Researcher: The target is the damage-inducible protein DinB from Bacillales: MEIFFRYNWMVREQWYAWCEEVSYDELIRQRTGGVGNILQTLFHIADVEWSWIRLLQGKEDFQEDFEEYKTLEKVRGLDSQFRTEVQKFVESWDDSMENRPLYDLQSDGTLAIDTWGEVMRHIIAHQIHHMGQLSVWSREIGKKPVSANVIGKGLMKPDLP

The starting minibinder is: MRTFFRELRSLLREEFRRSGSPDFTEALRAAFIAALEAFEEFFANLGIKPSPEDRAEFRRFIQEMGEELPKQF

Co-folded model of the target and the binder:
């Protein structure tokens, strides 16, 4: 599970580098699908990851406003600030947490009982879903997308002498 | 707020024991609804709204009781 978080962070950094070669107008251009533009999608990915990790830790979550973060530098900076806490939590993860119940009493009186392990996989899957949207938009711009391959990123070492 | 949650925890333990429900999830849901109502009433009686920090503390309370109460069931 930690390997997929490391994969997501590596790919996200590659998308930030990809964005450095793209005009600001292209980064904020309204597009079909997702949350509507490239920069806002990267903001959304970082914010959702942080918000879920805050919730699992029982910490307050402040909704960040994208209008305050409408540059690549600001989005990347915010993500870096979030990453210290997120990475520490991911590194503390162990198997005893997988099926830990997450109780969510909804406003309609429904009690949702999910698992902490599902939340962690949701965070992983959420970014991967949005990376597919970025890949479509990159082709519309005519710029090669960041590779989505898990294989070949050096995330795991073969057992060699 | 620490005193409020301490008293709420004691009342919730007693309410959960007295429920008599054979359905653990329903007993837990009923207890958590009562806790939410007490939380909202506490702030209403003060004429203020809970802060994000207050709501996070309530969520921690729910998680702690969810971990504790099954041991009594």
């Amino acid at each position: 599970m930690e390997i997929f978080f490391r994969y997501n962070w590596m790919v996200r950094e590659q998308w930030y580098a990809w964005c450095e070669e793209v005009s600001y107008d292209e980064l904020i251009r309204q597009r079909t699908g997702g949350v509507g533009n490239i920069l806002q999608t990267l903001f959304h990915i970082a914010d959702v990851e942080w918000s879920w990790i805050r919730l699992l830790q029982g910490k307050e979550d402040f909704q960040e406003d994208f209008e305050e973060y409408k540059t690549l530098e600001k989005v990347r900076g915010l993500d870096s600030q979030f990453r210290t806490e997120v990475q520490k939590f991911v590194e503390s993860w162990d198997d005893s947490m997988e099926n830990r119940p997450l109780y969510d009493l909804q406003s309609d009186g429904t009690l949702a009982i999910d698992t902490w392990g599902e939340v962690m996989r949701h965070i992983i899957a959420h970014q991967i879903h949005h990376m597919g949207q970025l890949s479509v938009w990159s082709r519309e711009i005519g710029k090669k997308p960041v590779s989505a391959n898990v294989i070949g990123k050096g995330l795991m070492k073969p057992d060699l002498p | 707020m620490r005193t409020f949650f301490r008293e709420l925890r004691s009342l919730l333990r007693e309410e959960f024991r007295r429920s008599g429900s054979p359905d653990f999830t329903e007993a837990l849901r009923a207890a958590f609804i009562a806790a939410l109502e007490a939380f909202e009433e506490f702030f209403a009686n003060l004429g203020i709204k809970p802060s994000p920090e207050d709501r996070a503390e309530f969520r921690r309370f729910i998680q702690e009781m969810g971990e504790e109460l099954p041991k009594q069931f």

Modeller: All structures and binding changes here come from computational prediction, not from measurement.

Researcher: The first step is Leu28→Gln. This leucine, in the binder's second helix, rests against target Tyr103 and Leu111. What happens?

Modeller: Predicted binding is much weaker, and the binder has no reliable placement. A polar amide is probably a poor partner for these two hydrophobic strand residues.

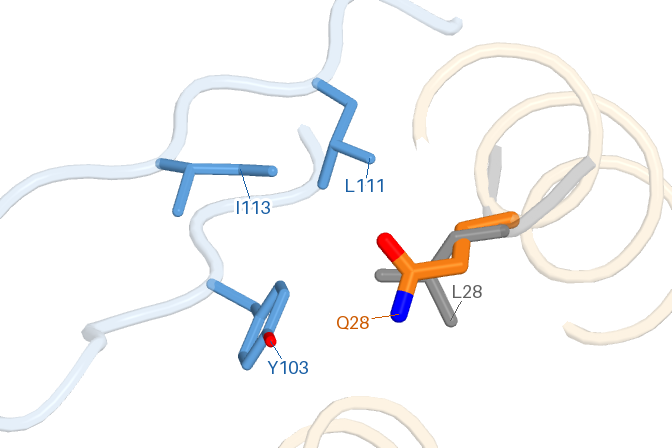
Leu28→Gln near Tyr103, Leu111 and Ile113, with the old side chain gray, the new one orange and target residues blue. Throughout, dashed lines are the polar contacts of just the one model drawn; the text counts only contacts that most of the models share.

Researcher: Next door, Arg29 hydrogen-bonds to the backbone of target Gly109 and lies against Leu111. What about Arg29→Leu?

Modeller: Computed binding goes down, and the pose becomes uncertain. Leucine offers a greasy surface but cannot donate a side-chain hydrogen bond, which may explain the loss.

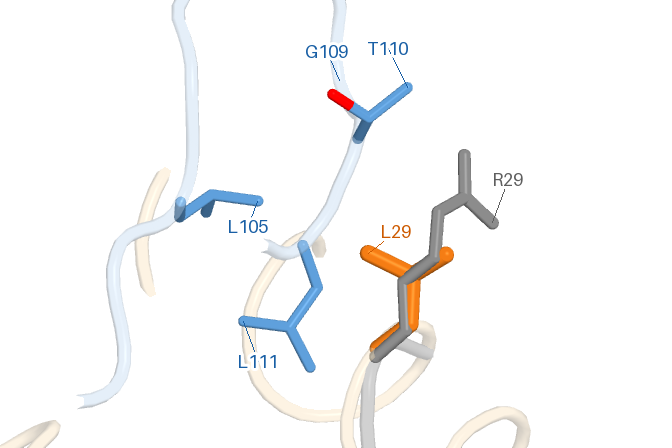
Arg29→Leu near target Gly109 and Leu111.

Researcher: Now Leu28→Tyr with Gln63→Glu. Leu28 touches target Tyr103 and Leu111, while Gln63, in the third helix, touches Leu102 and Tyr103 and hydrogen-bonds to the latter's backbone.

Modeller: The pair scores far below the working design, with no trustworthy pose. Tyrosine may be too bulky, and glutamate lacks the amide's hydrogen-bond donor, but the two effects can't be separated.

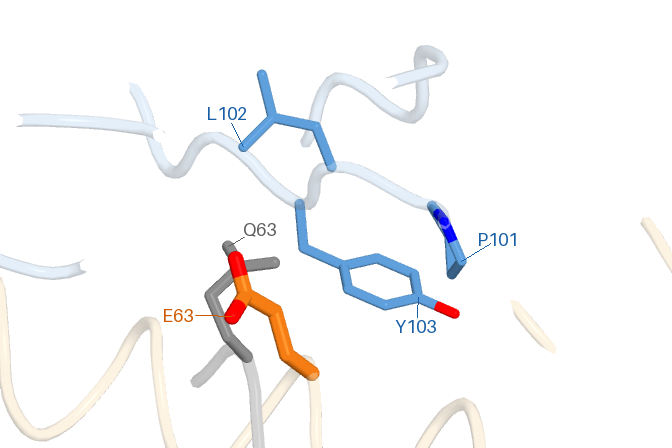
Gln63→Glu near target Pro101, Leu102 and Tyr103.

Researcher: What does Leu28→Arg do at that same Tyr103 and Leu111 contact?

Modeller: Predicted binding is sharply reduced, and the docking is unresolved. Together with glutamine, this suggests that the patch disfavors polar or charged groups.

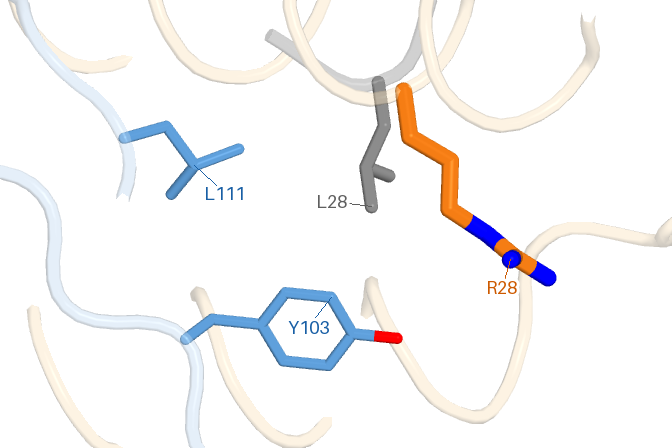
Leu28→Arg beside target Tyr103 and Leu111.

Researcher: And Gln63→His, replacing the amide that bonds to target Tyr103's backbone?

Modeller: That is predicted to weaken binding greatly, leaving no dependable pose. Histidine can form hydrogen bonds, but its rigid ring may not reproduce glutamine's geometry.

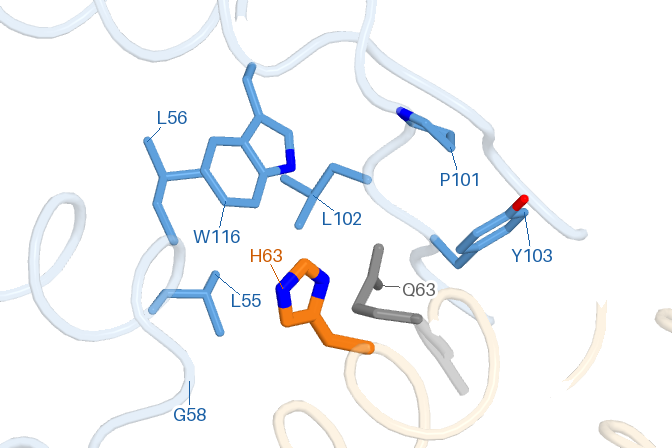
Gln63→His near target Leu102, Tyr103 and Trp116.

Researcher: Ala56, in the third helix, sits against target loop residues Lys59 and Glu60. How does Ala56→Asp fare?

Modeller: Predicted binding is about unchanged. The aspartate lies near the like charge of target Asp61. Binder Pro52 leaves Phe62 and binder Arg60 loses its bond to Gly58, while binder Arg59 and Arg60 gain contacts with Leu55 and Glu60, respectively. The losses and gains may cancel.

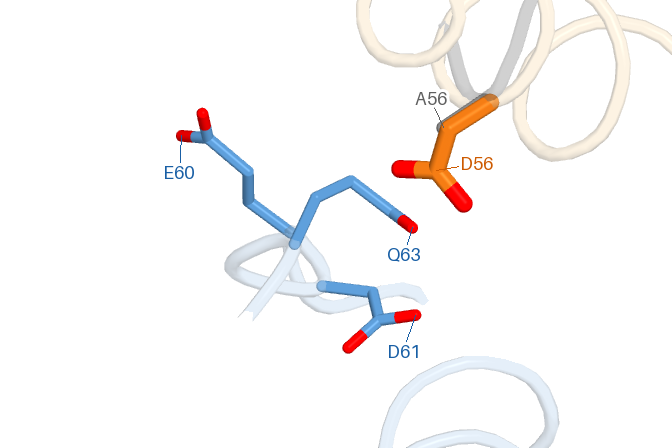
Ala56→Asp near target Glu60 and Asp61, with the old binder laid onto the new pose.

Researcher: Take Leu28→Arg with Arg29→Lys, altering the residues that meet target Tyr103, Leu111 and Gly109.

Modeller: Computed binding goes down, and the placement is unreliable. The drop is smaller than with Leu28→Arg alone, but there are no dependable contacts to explain why.

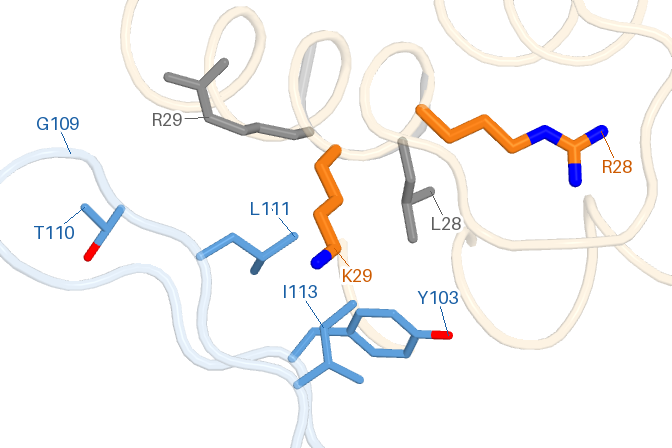
Leu28→Arg and Arg29→Lys near target Tyr103, Gly109 and Leu111.

Researcher: Ile33, in the second helix, leans on target Leu105. What follows from Ile33→Ser?

Modeller: It scores about level with the working design. Serine makes no lasting contact, Arg29 loses its bond to target Gly109, and Gln63 leaves target Leu102. Binder Phe32 and Phe58 now reach Leu105, and Leu36 reaches Ser107, perhaps compensating.

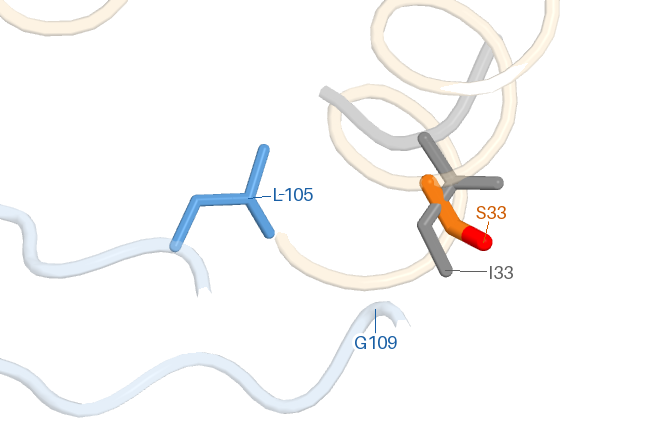
Ile33→Ser near target Leu105 and Gly109.

Researcher: What about Gln63→Thr, at the contact with target Leu102 and Tyr103?

Modeller: Predicted binding is weaker, with the pose in doubt. Threonine is polar too, but probably too short to reach the backbone as glutamine does.

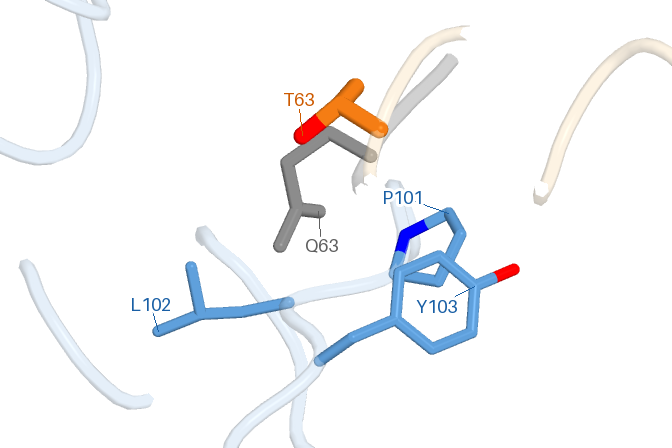
Gln63→Thr near target Leu102 and Tyr103.

Researcher: Glu53, in the third helix, touches target Glu60, putting two negative charges close together. And with Glu53→Leu?

Modeller: Predicted binding is essentially unchanged, so the starting sequence remains the working design. Leucine keeps the contact without the charge, suggesting that the repulsion costs little.

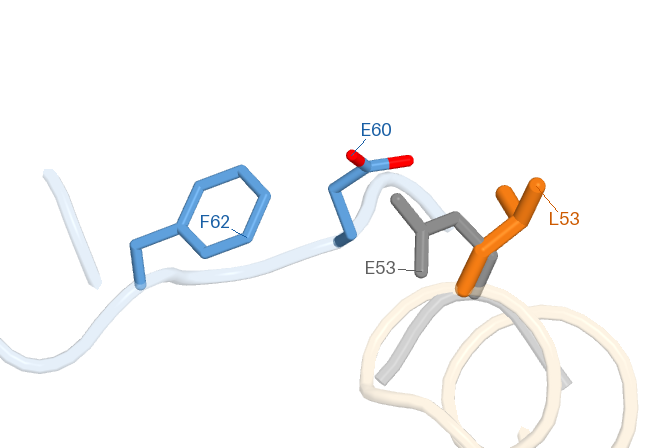
Glu53→Leu near target Glu60 and Phe62.

Researcher: Leu36, in the second helix, contacts target Leu105. What does Leu36→Arg give?

Modeller: Predicted binding is stronger, and this becomes the working design. Arginine still lies against Leu105 and adds hydrogen bonds to the backbone of Leu105 and Gln106. Its long stem likely preserves the packing while its tip reaches carbonyl oxygens that leucine cannot bond to.

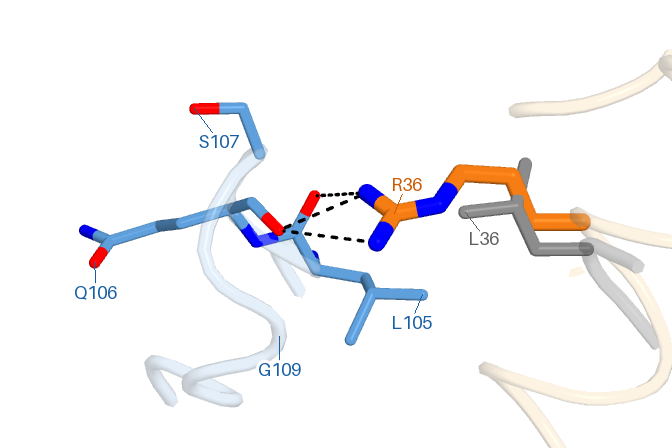
Leu36→Arg near target Leu105, Gln106 and Ser107.

Researcher: Next is Gln63→His with Glu67→Gln. Gln63 bonds to target Tyr103's backbone, and Glu67, a turn further along, only grazes Arg100 and Tyr103.

Modeller: This scores far below the working design. His63 touches target Leu102 and Trp116 but loses Tyr103, while Gln67 bonds to Pro101's backbone. Binder Arg60 also loses its bond to Gly58. The earlier histidine result makes position 63 the likelier cause, though Gln67 may contribute.

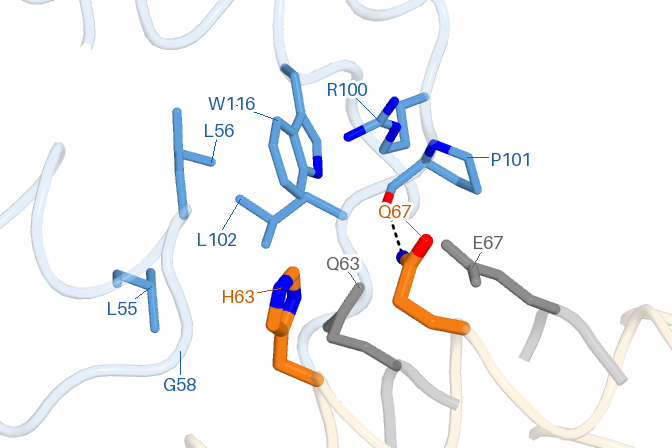
Gln63→His and Glu67→Gln near target Arg100, Pro101, Leu102 and Trp116.

Researcher: Phe32, in the second helix, lies against target Tyr103 and Leu111. How about Phe32→Leu?

Modeller: Computed binding goes up, and the change is carried forward. Leucine keeps Leu111 but gives up Tyr103, which binder Ile62 now touches. The smaller hydrophobic side chain may let the helices settle more closely around the tyrosine.

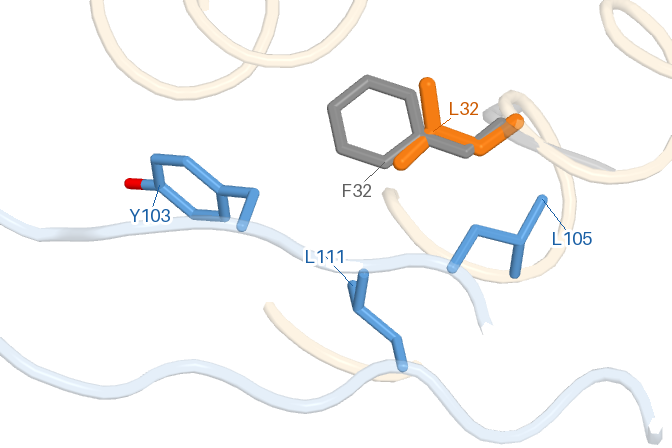
Phe32→Leu near target Tyr103, Leu105 and Leu111.

Researcher: And Ile33→Val, shortening the side chain that meets target Leu105?

Modeller: Predicted binding hardly moves. Valine keeps that contact, and like the serine result, this suggests that position 33 is tolerant.

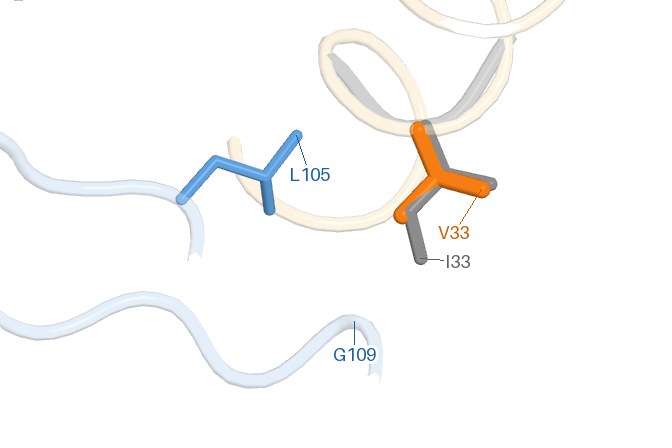
Ile33→Val near target Leu105 and Gly109.

Researcher: Ile62, in the third helix, now touches target Tyr103. What does Ile62→Val do?

Modeller: It scores much the same as the working design. Valine still reaches Tyr103, and binder Gln63 picks up target Leu102. The extra methyl group seems dispensable.

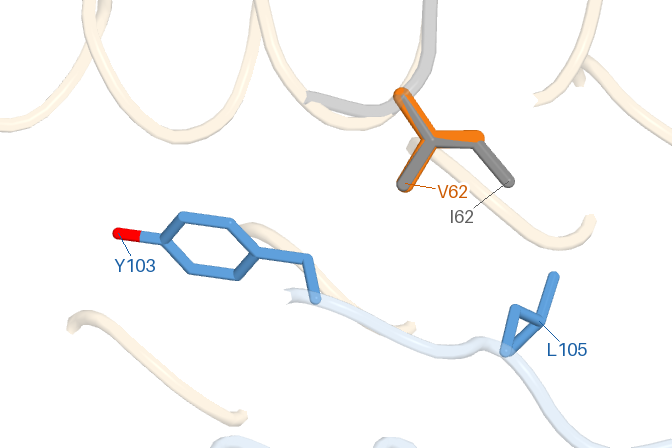
Ile62→Val near target Tyr103 and Leu105.

Researcher: Ser51, in a binder loop, has no persistent contact with the target. What about Ser51→Thr?

Modeller: Predicted binding is about unchanged, as seems reasonable when threonine also stays clear of the target. The working design keeps Ile33, Ser51 and Ile62.

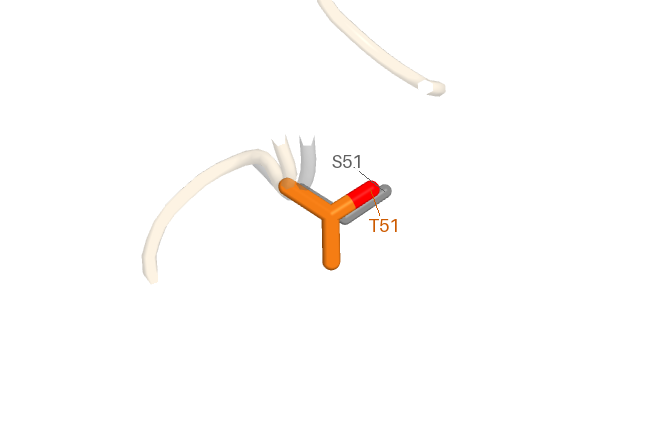
Ser51→Thr, with no target residue close enough to be drawn.

Researcher: Consider Arg59→Asn with Pro70→Ala, both in the third helix. Arg59 only brushes target Lys59, Glu60 and Asp61, and Pro70 has no stable contact.

Modeller: Predicted binding is improved, and both changes join the working design. Asn59 lightly touches target Leu55 and Tyr103, Ala70 grazes Tyr103, and binder Ala56 gains contact with Lys59. Such faint contacts explain little. Removing proline may steady the helix, but neither change can be credited alone.

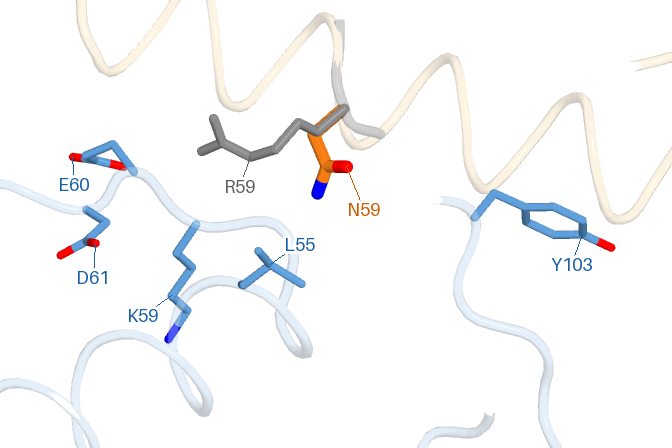
Arg59→Asn near target Leu55, Lys59, Glu60, Asp61 and Tyr103.

Researcher: And Leu32→Pro, where the leucine rests on target Leu111?

Modeller: It is predicted to weaken binding severely, and no credible pose emerges. Proline lacks a backbone NH and probably distorts the helix that carries positions 28, 29 and 36.

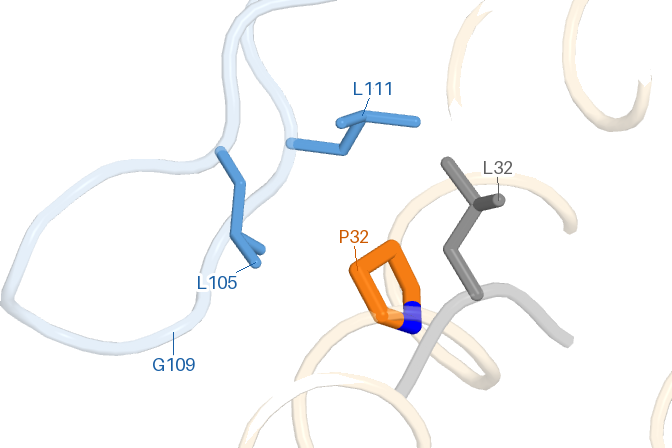
Leu32→Pro near target Leu105, Gly109 and Leu111.

Researcher: Which design is best overall?

Modeller: The one carrying Phe32→Leu, Leu36→Arg, Arg59→Asn and Pro70→Ala. Its predicted binding is far stronger than at the start, and its interface is modelled with confidence.

Its sequence is: MRTFFRELRSLLREEFRRSGSPDFTEALRAALIAAREAFEEFFANLGIKPSPEDRAEFNRFIQEMGEELAKQF

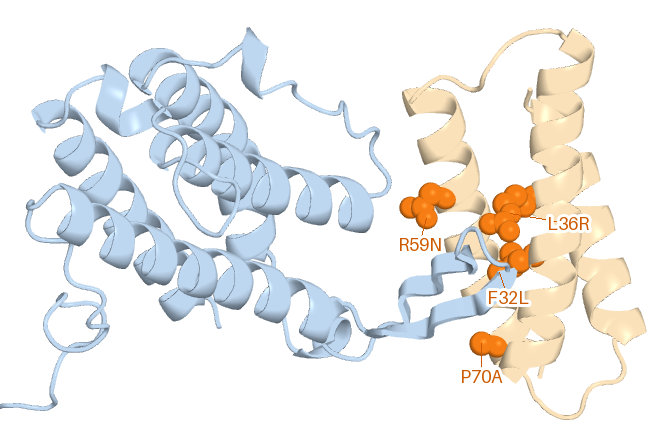
The final complex, with the target pale blue, the binder pale orange and the side chains that differ from the start as orange spheres.

Researcher: So what does this target want from a binder?

Modeller: The predictions favor hydrophobic cover for the target's strand residues Tyr103, Leu105 and Leu111, bordered by hydrogen bonds to its backbone. On the binder, that means leucine at 28, leucine over phenylalanine at 32, and isoleucine or valine at 62. For the hydrogen bonds, they favor long donors: Arg29 to target Gly109, Arg36 to Leu105 and Gln106, and Gln63 to Tyr103.

In the final model, binder Thr25 also meets Leu111 and Ile113, Gly66 bonds to Tyr103's backbone, and Glu67 forms a salt bridge with Arg100, though none is tested alone. Asn59 and Ala70 are favored as a pair, while positions 33, 51, 53 and 56 tolerate the changes tried. The predictions argue against polar or charged residues at 28, leucine at 29, proline at 32 and replacing Gln63.